Mutating an antibody Fv against an acyl carrier protein

The site on this acyl carrier protein from Gammaproteobacteria posed a mixed chemical problem. Acidic side chains lay beside hydrophobic helix surfaces and flexible chain ends, so an antibody had to accommodate charge while covering nonpolar groups. All structures and outcomes here came from prediction, and real binding may differ.

Target sequence: MSQLRVSEDSITQFVLEKLAIRTAIPLKDLTEDTLFSDIGVDSLKAVLICGYLEDEYELEIDPSLMFKHQSAKQVAKALIELMQGDGK

Starting Fv: VH: EVKLVESGGGLVKPGGSLKLSCAASGFSLSKFKMSWVRQTPEKRLEWVVSIRSRGATDYLDSVKGRFTVSRDNARNILYLQMTSLRSEDTAMYFCARLVSFPLEGTDVGTVWGAGTSVTVSS VL: DVLMTQTPLSLPVSLGDQASISCRSSQTLLNRNGKNRLDWFLQKPGQSPKLLIYKASNRYSGVPDRFSGSGSGTDFTLKISRVEAEDLGVYYCFQSLQPPLTFGGGTKLEIK

The two are predicted to dock like this:
């Protein structure tokens, strides 16, 4: 494969894949706008998903991220902002 | 652009002290894990220390207790305070942001400075 | 500690040849996402190291497609499909799975 790029879409897809695993909901039944509260994402699942994100994207993520943001798309946007830092 | 500039290296006797500085521009140090990596005269690369965005640190065992990493977020400077220096600490010291993923449309990624030389000799 | 062993230490090649560099780790470099925390750097003479390959097989931004990485777990390979003069330098593998972060001993690529 040529170069892989990290994007809002690729982060969204990663979160959806981890949600599907941790909630046992098929990936086809999840969307970028699916609310975490609607699919049984509790604080333990949120911490686990934050850990996967830290490992994948080489970030330090405040565990509150998954509580401040309600969907995979919102989490992906927040991570893009963290990755950019203040170097706009 | 994104840049790291080290300074503060020099010649010092064993047991002495030096404080290295790394000035960052184009990004905020407080948002990233930052590292010091040294290259010995034999061209071996050794990771020395990392400081995480929230302040937690990890040190190479051989420098633990002698070296202290810190940063001044307002001035955007990373420091390495070195004490009880030994001849085996002789190296080129690099400041580095070791983030490896390329983010579309940004300059987020790996950054190394040019290094500052530390020589410890009696 | 994770020991990183590179072979060969020196690799003389002719321009246009394929080059292959091996890196072995004393422990698996797979993280819990199934990604290998293994990077490859090139240090050209008089320069600081530059990232070539991250997570074993992904080319970093701006790296020519003649560079490729492969392997998983403990055994990794960097290949250069057609060596060019600008590829001279020392290649290092690097693990970022756990502290202490460790580099391989380096492989010097030399043009004959």
């Amino acid at each position: 494969m040529s170069q892989l790029r990290v994007s809002e879409d690729s982060i969204t897809q990663f979160v959806l894949e981890k949600l599907a695993i941790r909630t046992a909901i098929p990936l086809k039944d999840l969307t970028e706008d699916t609310l975490f509260s609607d699919i049984g994402v509790d604080s333990l699942k949120a911490v686990l998903i934050c850990g996967y994100l830290e490992d994948e994207y080489e970030l330090e993520i405040d565990p509150s991220l998954m509580f401040k943001h309600q969907s995979a798309k919102q989490v992906a946007k927040a991570l893009i902002e963290l990755m950019q830092g203040d170097g706009k | 652009e994104v840049k790291l500039v080290e300074s503060g290296g020099g010649l010092v006797k064993p047991g002495g002290s030096l404080k290295l500085s790394c000035a960052a521009s184009g990004f905020s140090l407080s948002k990233f894990k930052m590292s010091w990596v040294r290259q010995t005269p034999e061209k071996r690369l050794e990771w020395v220390v990392s400081i995480r965005s929230r302040g937690a640190t990890d040190y190479l065992d051989s420098v633990k207790g002698r070296f202290t990493v810190s940063r001044d977020n307002a001035r955007n400077i990373l420091y390495l305070q070195m004490t009880s220096l030994r001849s085996e600490d002789t190296a080129m010291y690099f400041c580095a942001r070791l983030v490896s993923f390329p983010l579309e449309g940004t300059d987020v990624g790996t950054v190394w400075g040019a290094g500052t030389s530390v020589t410890v000799s009696s | 500690d994770v020991l990183m062993t590179q072979t060969p230490l020196s690799l003389p090649v002719s321009l246009g040849d394929q080059a292959s560099i091996s890196c072995r780790s004393s422990q698996t470099l797979l993280n819990r996402n199934g990604k290998n925390r293994l990077d490859w750097f090139l240090q050209k003479p008089g320069q600081s190291p530059k990232l070539l390959i991250y997570k074993a097989s992904n080319r970093y931004s701006g790296v020519p497609d003649r560079f490729s990485g492969s392997g998983s777990g403990t055994d990794f390979t960097l290949k250069i499909s057609r060596v060019e003069a600008e590829d001279l330098g020392v290649y290092y593998c690097f693990q970022s799975l756990q502290p202490p972060l460790t580099f391989g001993g380096g492989t010097k690529l030399e043009i004959k």

Residues were numbered sequentially along each chain, without an antibody numbering scheme. Each step was compared with the working design, the best found up to that point.

The first step was heavy-chain R54K in CDR-H2, where arginine lay against target Glu60 and shared a backbone hydrogen bond with it. With this mutation, the Fv plausibly bound about as well as before, by prediction, and arginine stayed. Lysine preserved the hydrogen bond and formed a salt bridge with target Asp62, suggesting that either cation suited this acidic loop.

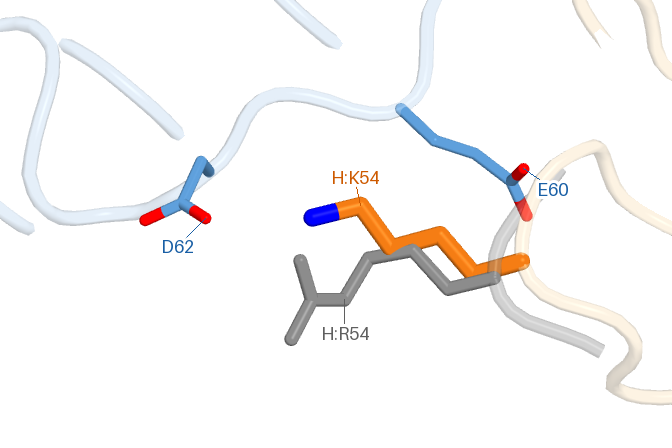
Heavy-chain R54K beside target Glu60 and Asp62, with the old side chain gray, the new one orange and target residues blue. Here and below, any dashes link polar atoms that lie close in one sampled model; the text counts only contacts that most of the models share.

Light-chain N31R and R32F were made together in CDR-L1. Asn31 grazed target Asp55, while Arg32 formed a salt bridge with it, contacted target Gly51 and Tyr52, and hydrogen-bonded to the Gly51 backbone. The variant was predicted to be a looser partner and was dropped. It could not be placed reliably on the target. Losing the salt bridge was a possible cause, but the mutations were not tested separately.

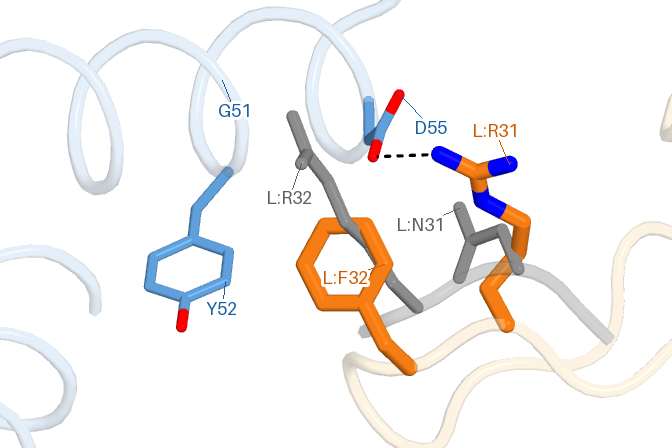
Light-chain N31R and R32F with target Gly51, Tyr52 and Asp55.

Heavy-chain S100T altered a CDR-H3 serine that hydrogen-bonded to target Glu58 through backbone and side chain. Modelled recognition was essentially unchanged, so serine remained. Threonine kept these bonds, probably because it also carries a hydroxyl, and heavy-chain Phe32 gained contact with target Gly85.

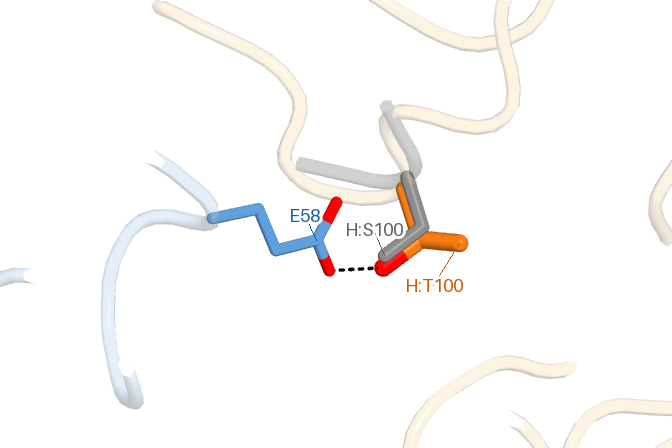
Heavy-chain S100T with target Glu58.

Heavy-chain F101Y added a hydroxyl to a CDR-H3 ring lying against target Val6, Tyr57, Glu58 and Met83. The variant was a comparable predicted binder and was not adopted. Tyrosine touched only Val6 and Tyr57, while heavy-chain Arg54 reached target Asp62. The aromatic ring apparently sufficed, and the hydroxyl offered no net gain.

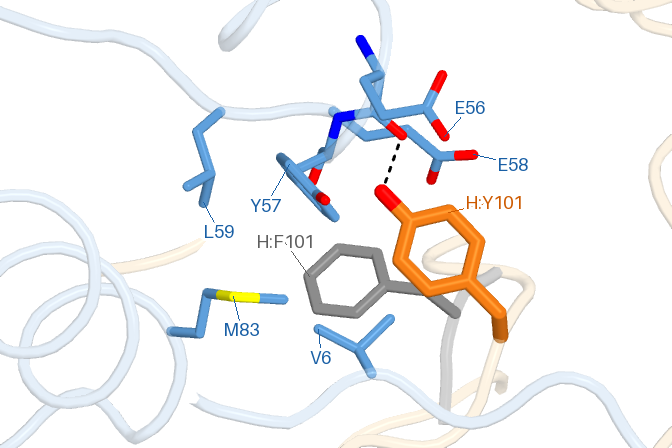
Heavy-chain F101Y with target Val6, Tyr57, Glu58 and Met83.

Light-chain N33F replaced a CDR-L1 asparagine that touched target Phe14 and Tyr52 and hydrogen-bonded to the Tyr52 backbone. With phenylalanine, expected binding was worse, and the mutation was discarded. No dependable bound arrangement emerged. Despite its aromatic neighbors, this position may have needed a small hydrogen-bonding group.

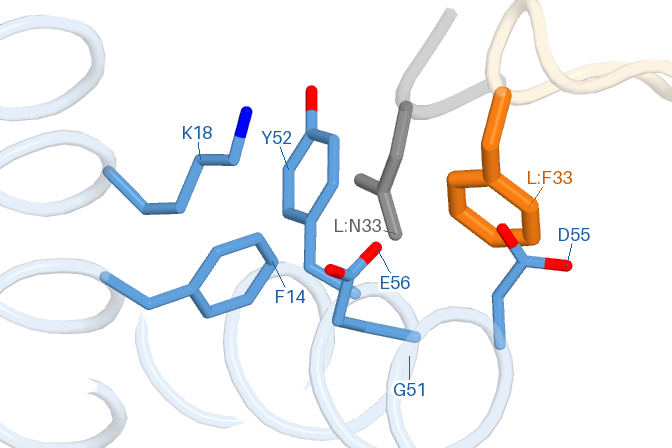
Light-chain N33F with target Phe14, Gly51, Tyr52 and Glu56.

Heavy-chain V99L lengthened a CDR-H3 residue that only brushed target Glu58. The Fv was predicted to become a tighter partner, and this variant became the working design. Leucine settled against Glu58, its extra reach probably closing a gap beside the glutamate.

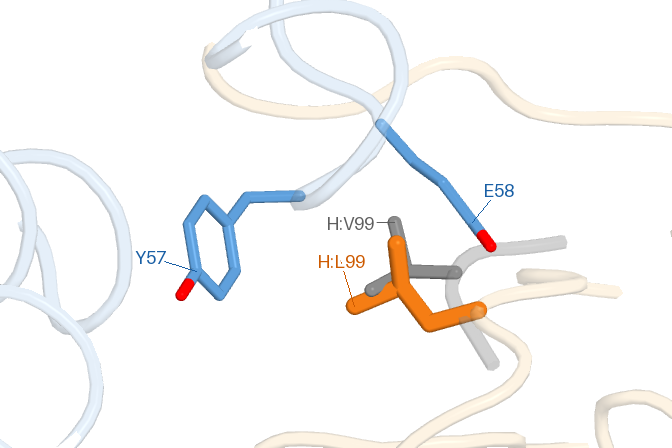
Heavy-chain V99L with target Tyr57 and Glu58.

The next step combined heavy-chain F101Y and V108L in CDR-H3. Phe101 lay against target Val6, Tyr57, Glu58 and Met83, and Val108 touched Met83. Computed recognition was poorer, and neither mutation was kept. Both residues retained these contacts, and tyrosine added a hydrogen bond to the Tyr57 backbone. However, heavy-chain Leu103 left target Ile80, heavy-chain Thr106 left target Gln84, and light-chain Lys55 lost a salt bridge to target Glu56. As F101Y had been neutral earlier, crowding by Leu108 was a reasonable but unisolated explanation.

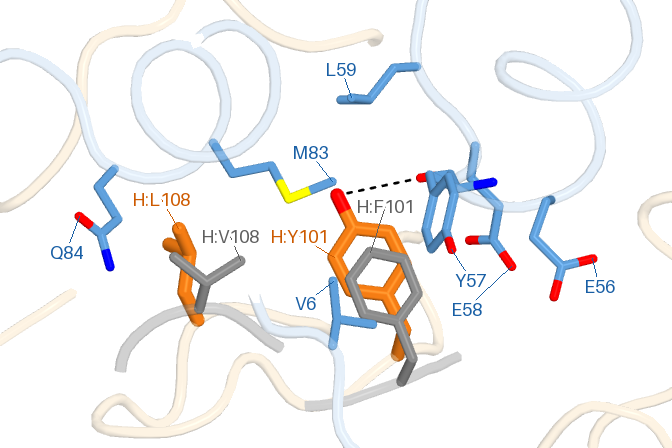
Heavy-chain F101Y and V108L with target Val6, Tyr57, Met83 and Gln84.

Heavy-chain S28T in CDR-H1 accompanied light-chain K35R in CDR-L1. Ser28 had no persistent target contact, whereas Lys35 formed a salt bridge with target Glu56. The pair gave a stronger predicted binder and entered the working design. Thr28 made no lasting contact at this stage, while Arg35 kept the bridge and lay against target Leu4 and Glu56. Light-chain Asn58 also engaged Leu4, and heavy-chain Glu104 paired with target Arg5, although light-chain Lys55 lost its bridge to Glu56. Better contact with the target's N-terminal segment may have helped, but neither mutation could be credited alone.

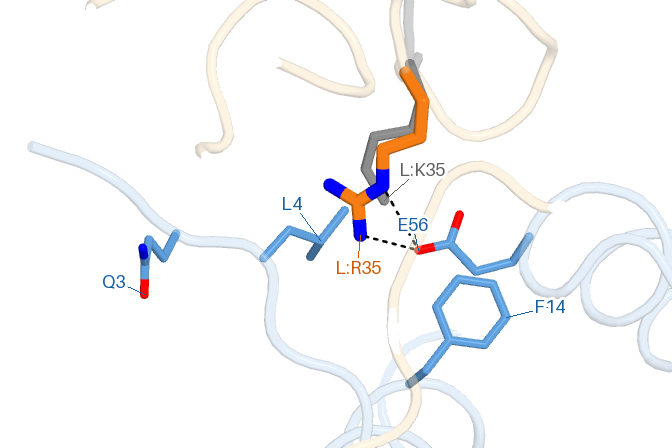
Light-chain K35R with target Gln3, Leu4, Phe14 and Glu56.

Heavy-chain K33R changed a CDR-H1 lysine that had no regular contact with the target. With arginine in place, predicted binding weakened, so lysine stayed. Arginine found no partner either, and light-chain Arg59 lost contact with target Met1. These contacts did not readily explain the decline.

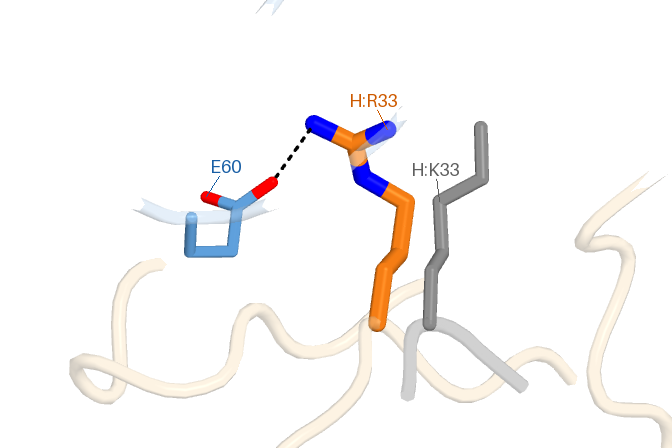
Heavy-chain K33R with target Glu60.

Heavy-chain F101L replaced the ring that lay among target Val6, Tyr57, Glu58 and Met83. The variant was modelled as a looser partner and set aside. Leucine reached only Val6 and Tyr57. Heavy-chain Pro102 gained a backbone hydrogen bond to Val6, but heavy-chain Glu104 lost its bridge to target Arg5, and links to target Gln84 and Glu56 disappeared elsewhere. Tyrosine had given up the same direct contacts without penalty, so the ring's size and shape, perhaps supporting the loop, seemed more important.

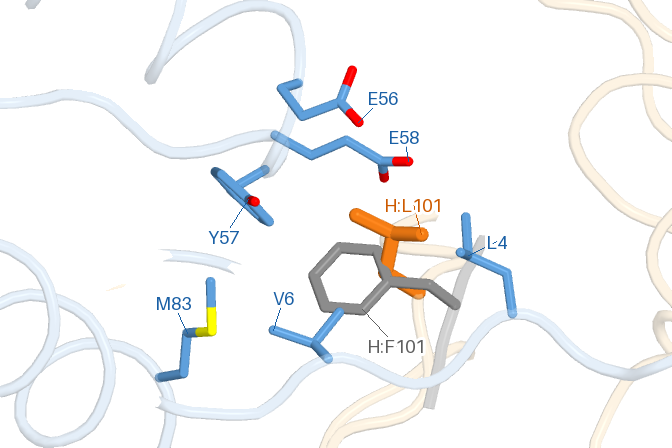
Heavy-chain F101L with target Val6, Tyr57, Glu58 and Met83.

Light-chain N58R altered a CDR-L2 asparagine that touched target Gln3 and Leu4 and hydrogen-bonded to the Leu4 backbone. Predicted recognition was far poorer, and asparagine was retained. Arginine still touched Leu4 but lost Gln3 and the hydrogen bond. Light-chain Lys55 regained its bridge to target Glu56, while light-chain Asn33, Arg35 and Arg59 lost contacts with target Glu56, Leu4 and Met1, respectively. The long cation may have displaced the target's N-terminal segment.

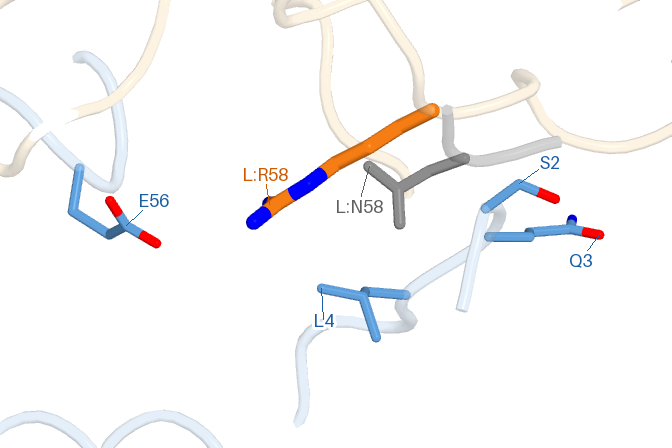
Light-chain N58R with target Ser2, Gln3, Leu4 and Glu56.

Heavy-chain L99P replaced the leucine resting against target Glu58. The result was a much weaker computed binder and was rejected. Its position on the target was uncertain. Proline restricts the backbone and lacks an amide hydrogen, so it may have distorted CDR-H3 as well as shortening the side chain's reach.

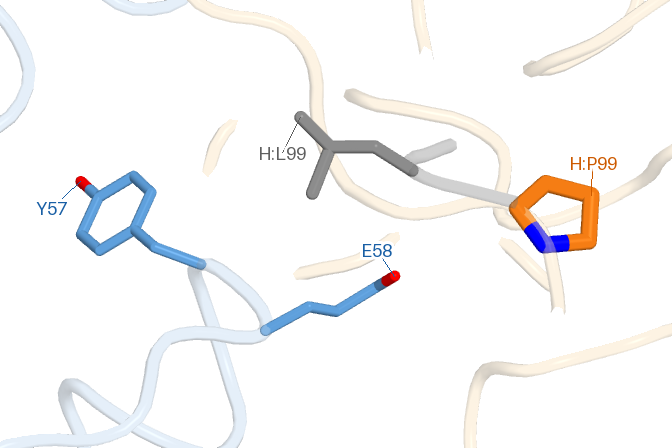
Heavy-chain L99P with target Tyr57 and Glu58.

Heavy-chain R54L exchanged the arginine that lay against target Glu60 and shared a backbone hydrogen bond with it. With leucine, the Fv was expected to bind far worse, and arginine stayed. Both interactions survived, so the contacts alone did not account for the loss. Since lysine had been tolerated, positive charge near target Glu60 and Asp62 was the likely requirement.

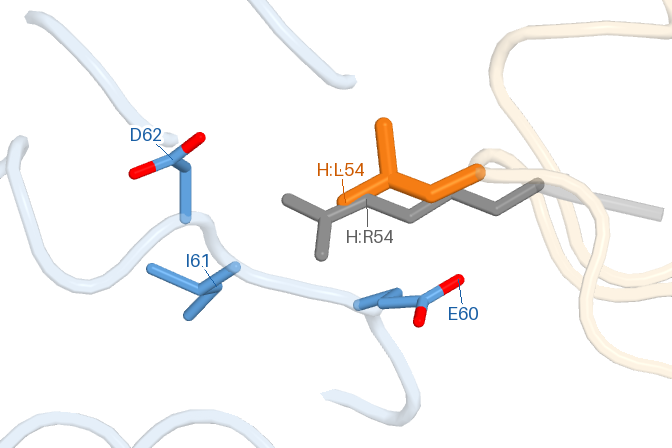
Heavy-chain R54L with target Glu60, Ile61 and Asp62.

Heavy-chain E104L changed a CDR-H3 glutamate that lay against target Arg5, formed a salt bridge with it and hydrogen-bonded backbone to backbone with target Val6. The variant was a looser partner in the prediction and was not kept. Leucine lost these interactions and touched target Ile80 instead. Heavy-chain Leu103 left Val6 and Ile80, and heavy-chain Phe32 left target Met83. The new hydrophobic group apparently rearranged the loop at its neighbors' expense.

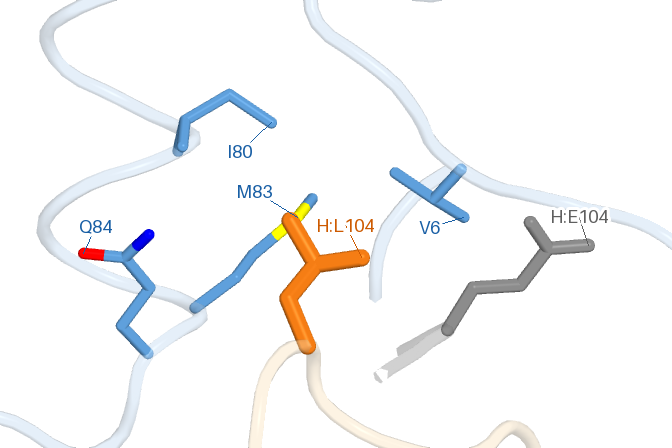
Heavy-chain E104L with target Val6, Ile80, Met83 and Gln84, the old binder superimposed on the new pose.

Heavy-chain P102E replaced a CDR-H3 proline that made only glancing contact with target Arg5 and Val6. Modelled recognition improved, and the mutation joined the working design. Glutamate lay against Arg5, took over the salt bridge from heavy-chain Glu104 and formed a backbone hydrogen bond with Val6. Heavy-chain Ser100 lost its side-chain bond to target Glu58, and light-chain Arg35 left target Leu4. A well-placed acid and a less constrained backbone probably outweighed those losses.

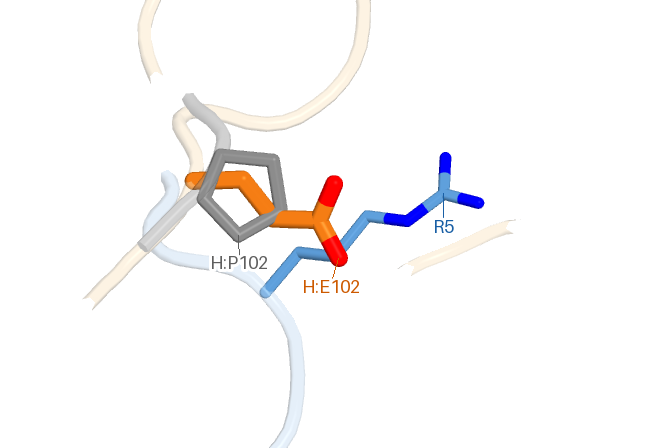
Heavy-chain P102E with target Arg5.

Heavy-chain R54H and L99F were then combined. Arg54 touched target Glu60 and Asp62, with a backbone hydrogen bond to Glu60, and Leu99 rested against target Glu58. The pair gave a far weaker predicted binder and was discarded. Histidine scarcely reached Glu60, while phenylalanine kept contact with Glu58. Peripheral contacts shifted, including gains at target Ser7 and Gly85 and losses at target Glu56, Leu59 and Gln84. A mostly neutral histidine fitted the inferred need for charge at position 54, but a cost from Phe99 could not be excluded.

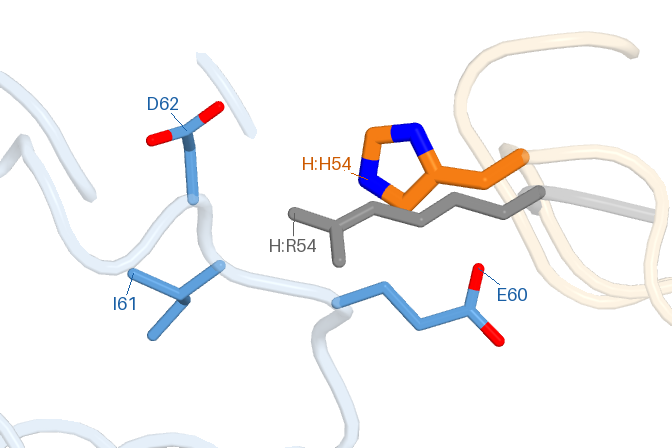
Heavy-chain R54H with target Glu60, Ile61 and Asp62.

The best design carried heavy-chain S28T, V99L and P102E and light-chain K35R. Its interface was modelled with confidence, and its predicted binding was far better than that of the starting Fv. In this complex, heavy-chain Thr28 hydrogen-bonded to the backbone of target Asp86.

Final Fv: VH: EVKLVESGGGLVKPGGSLKLSCAASGFTLSKFKMSWVRQTPEKRLEWVVSIRSRGATDYLDSVKGRFTVSRDNARNILYLQMTSLRSEDTAMYFCARLLSFELEGTDVGTVWGAGTSVTVSS VL: DVLMTQTPLSLPVSLGDQASISCRSSQTLLNRNGRNRLDWFLQKPGQSPKLLIYKASNRYSGVPDRFSGSGSGTDFTLKISRVEAEDLGVYYCFQSLQPPLTFGGGTKLEIK

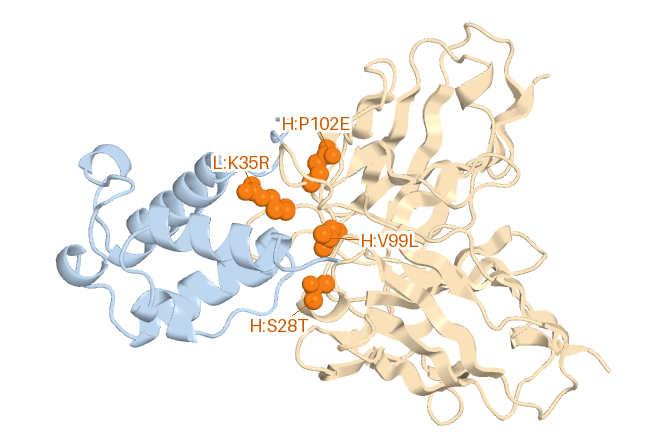
The final complex, with the target pale blue, the Fv pale orange and side chains differing from the start as orange spheres.

Overall, the predictions favored cations facing the target's acidic stretch: light-chain Arg32, Arg35 and Arg37 opposite Asp55, Glu56 and Glu58, and arginine or lysine at heavy-chain 54 near Glu60 and Asp62. Target Arg5 was best met by glutamate at heavy-chain 102, with Glu104 retained and both backbones bonding to target Val6. Nonpolar contact came from heavy-chain Leu99 against target Glu58, an aromatic ring at heavy-chain 101 against target Val6 and Tyr57, and heavy-chain Leu103 against target Ile80 and Met83. Small hydrogen-bonding residues suited light-chain 33 and 58 and heavy-chain 100. The predictions disfavored bulky replacements for those light-chain asparagines, and, in the heavy chain, arginine at 33, proline at 99 and leucine at 54, 101 or 104.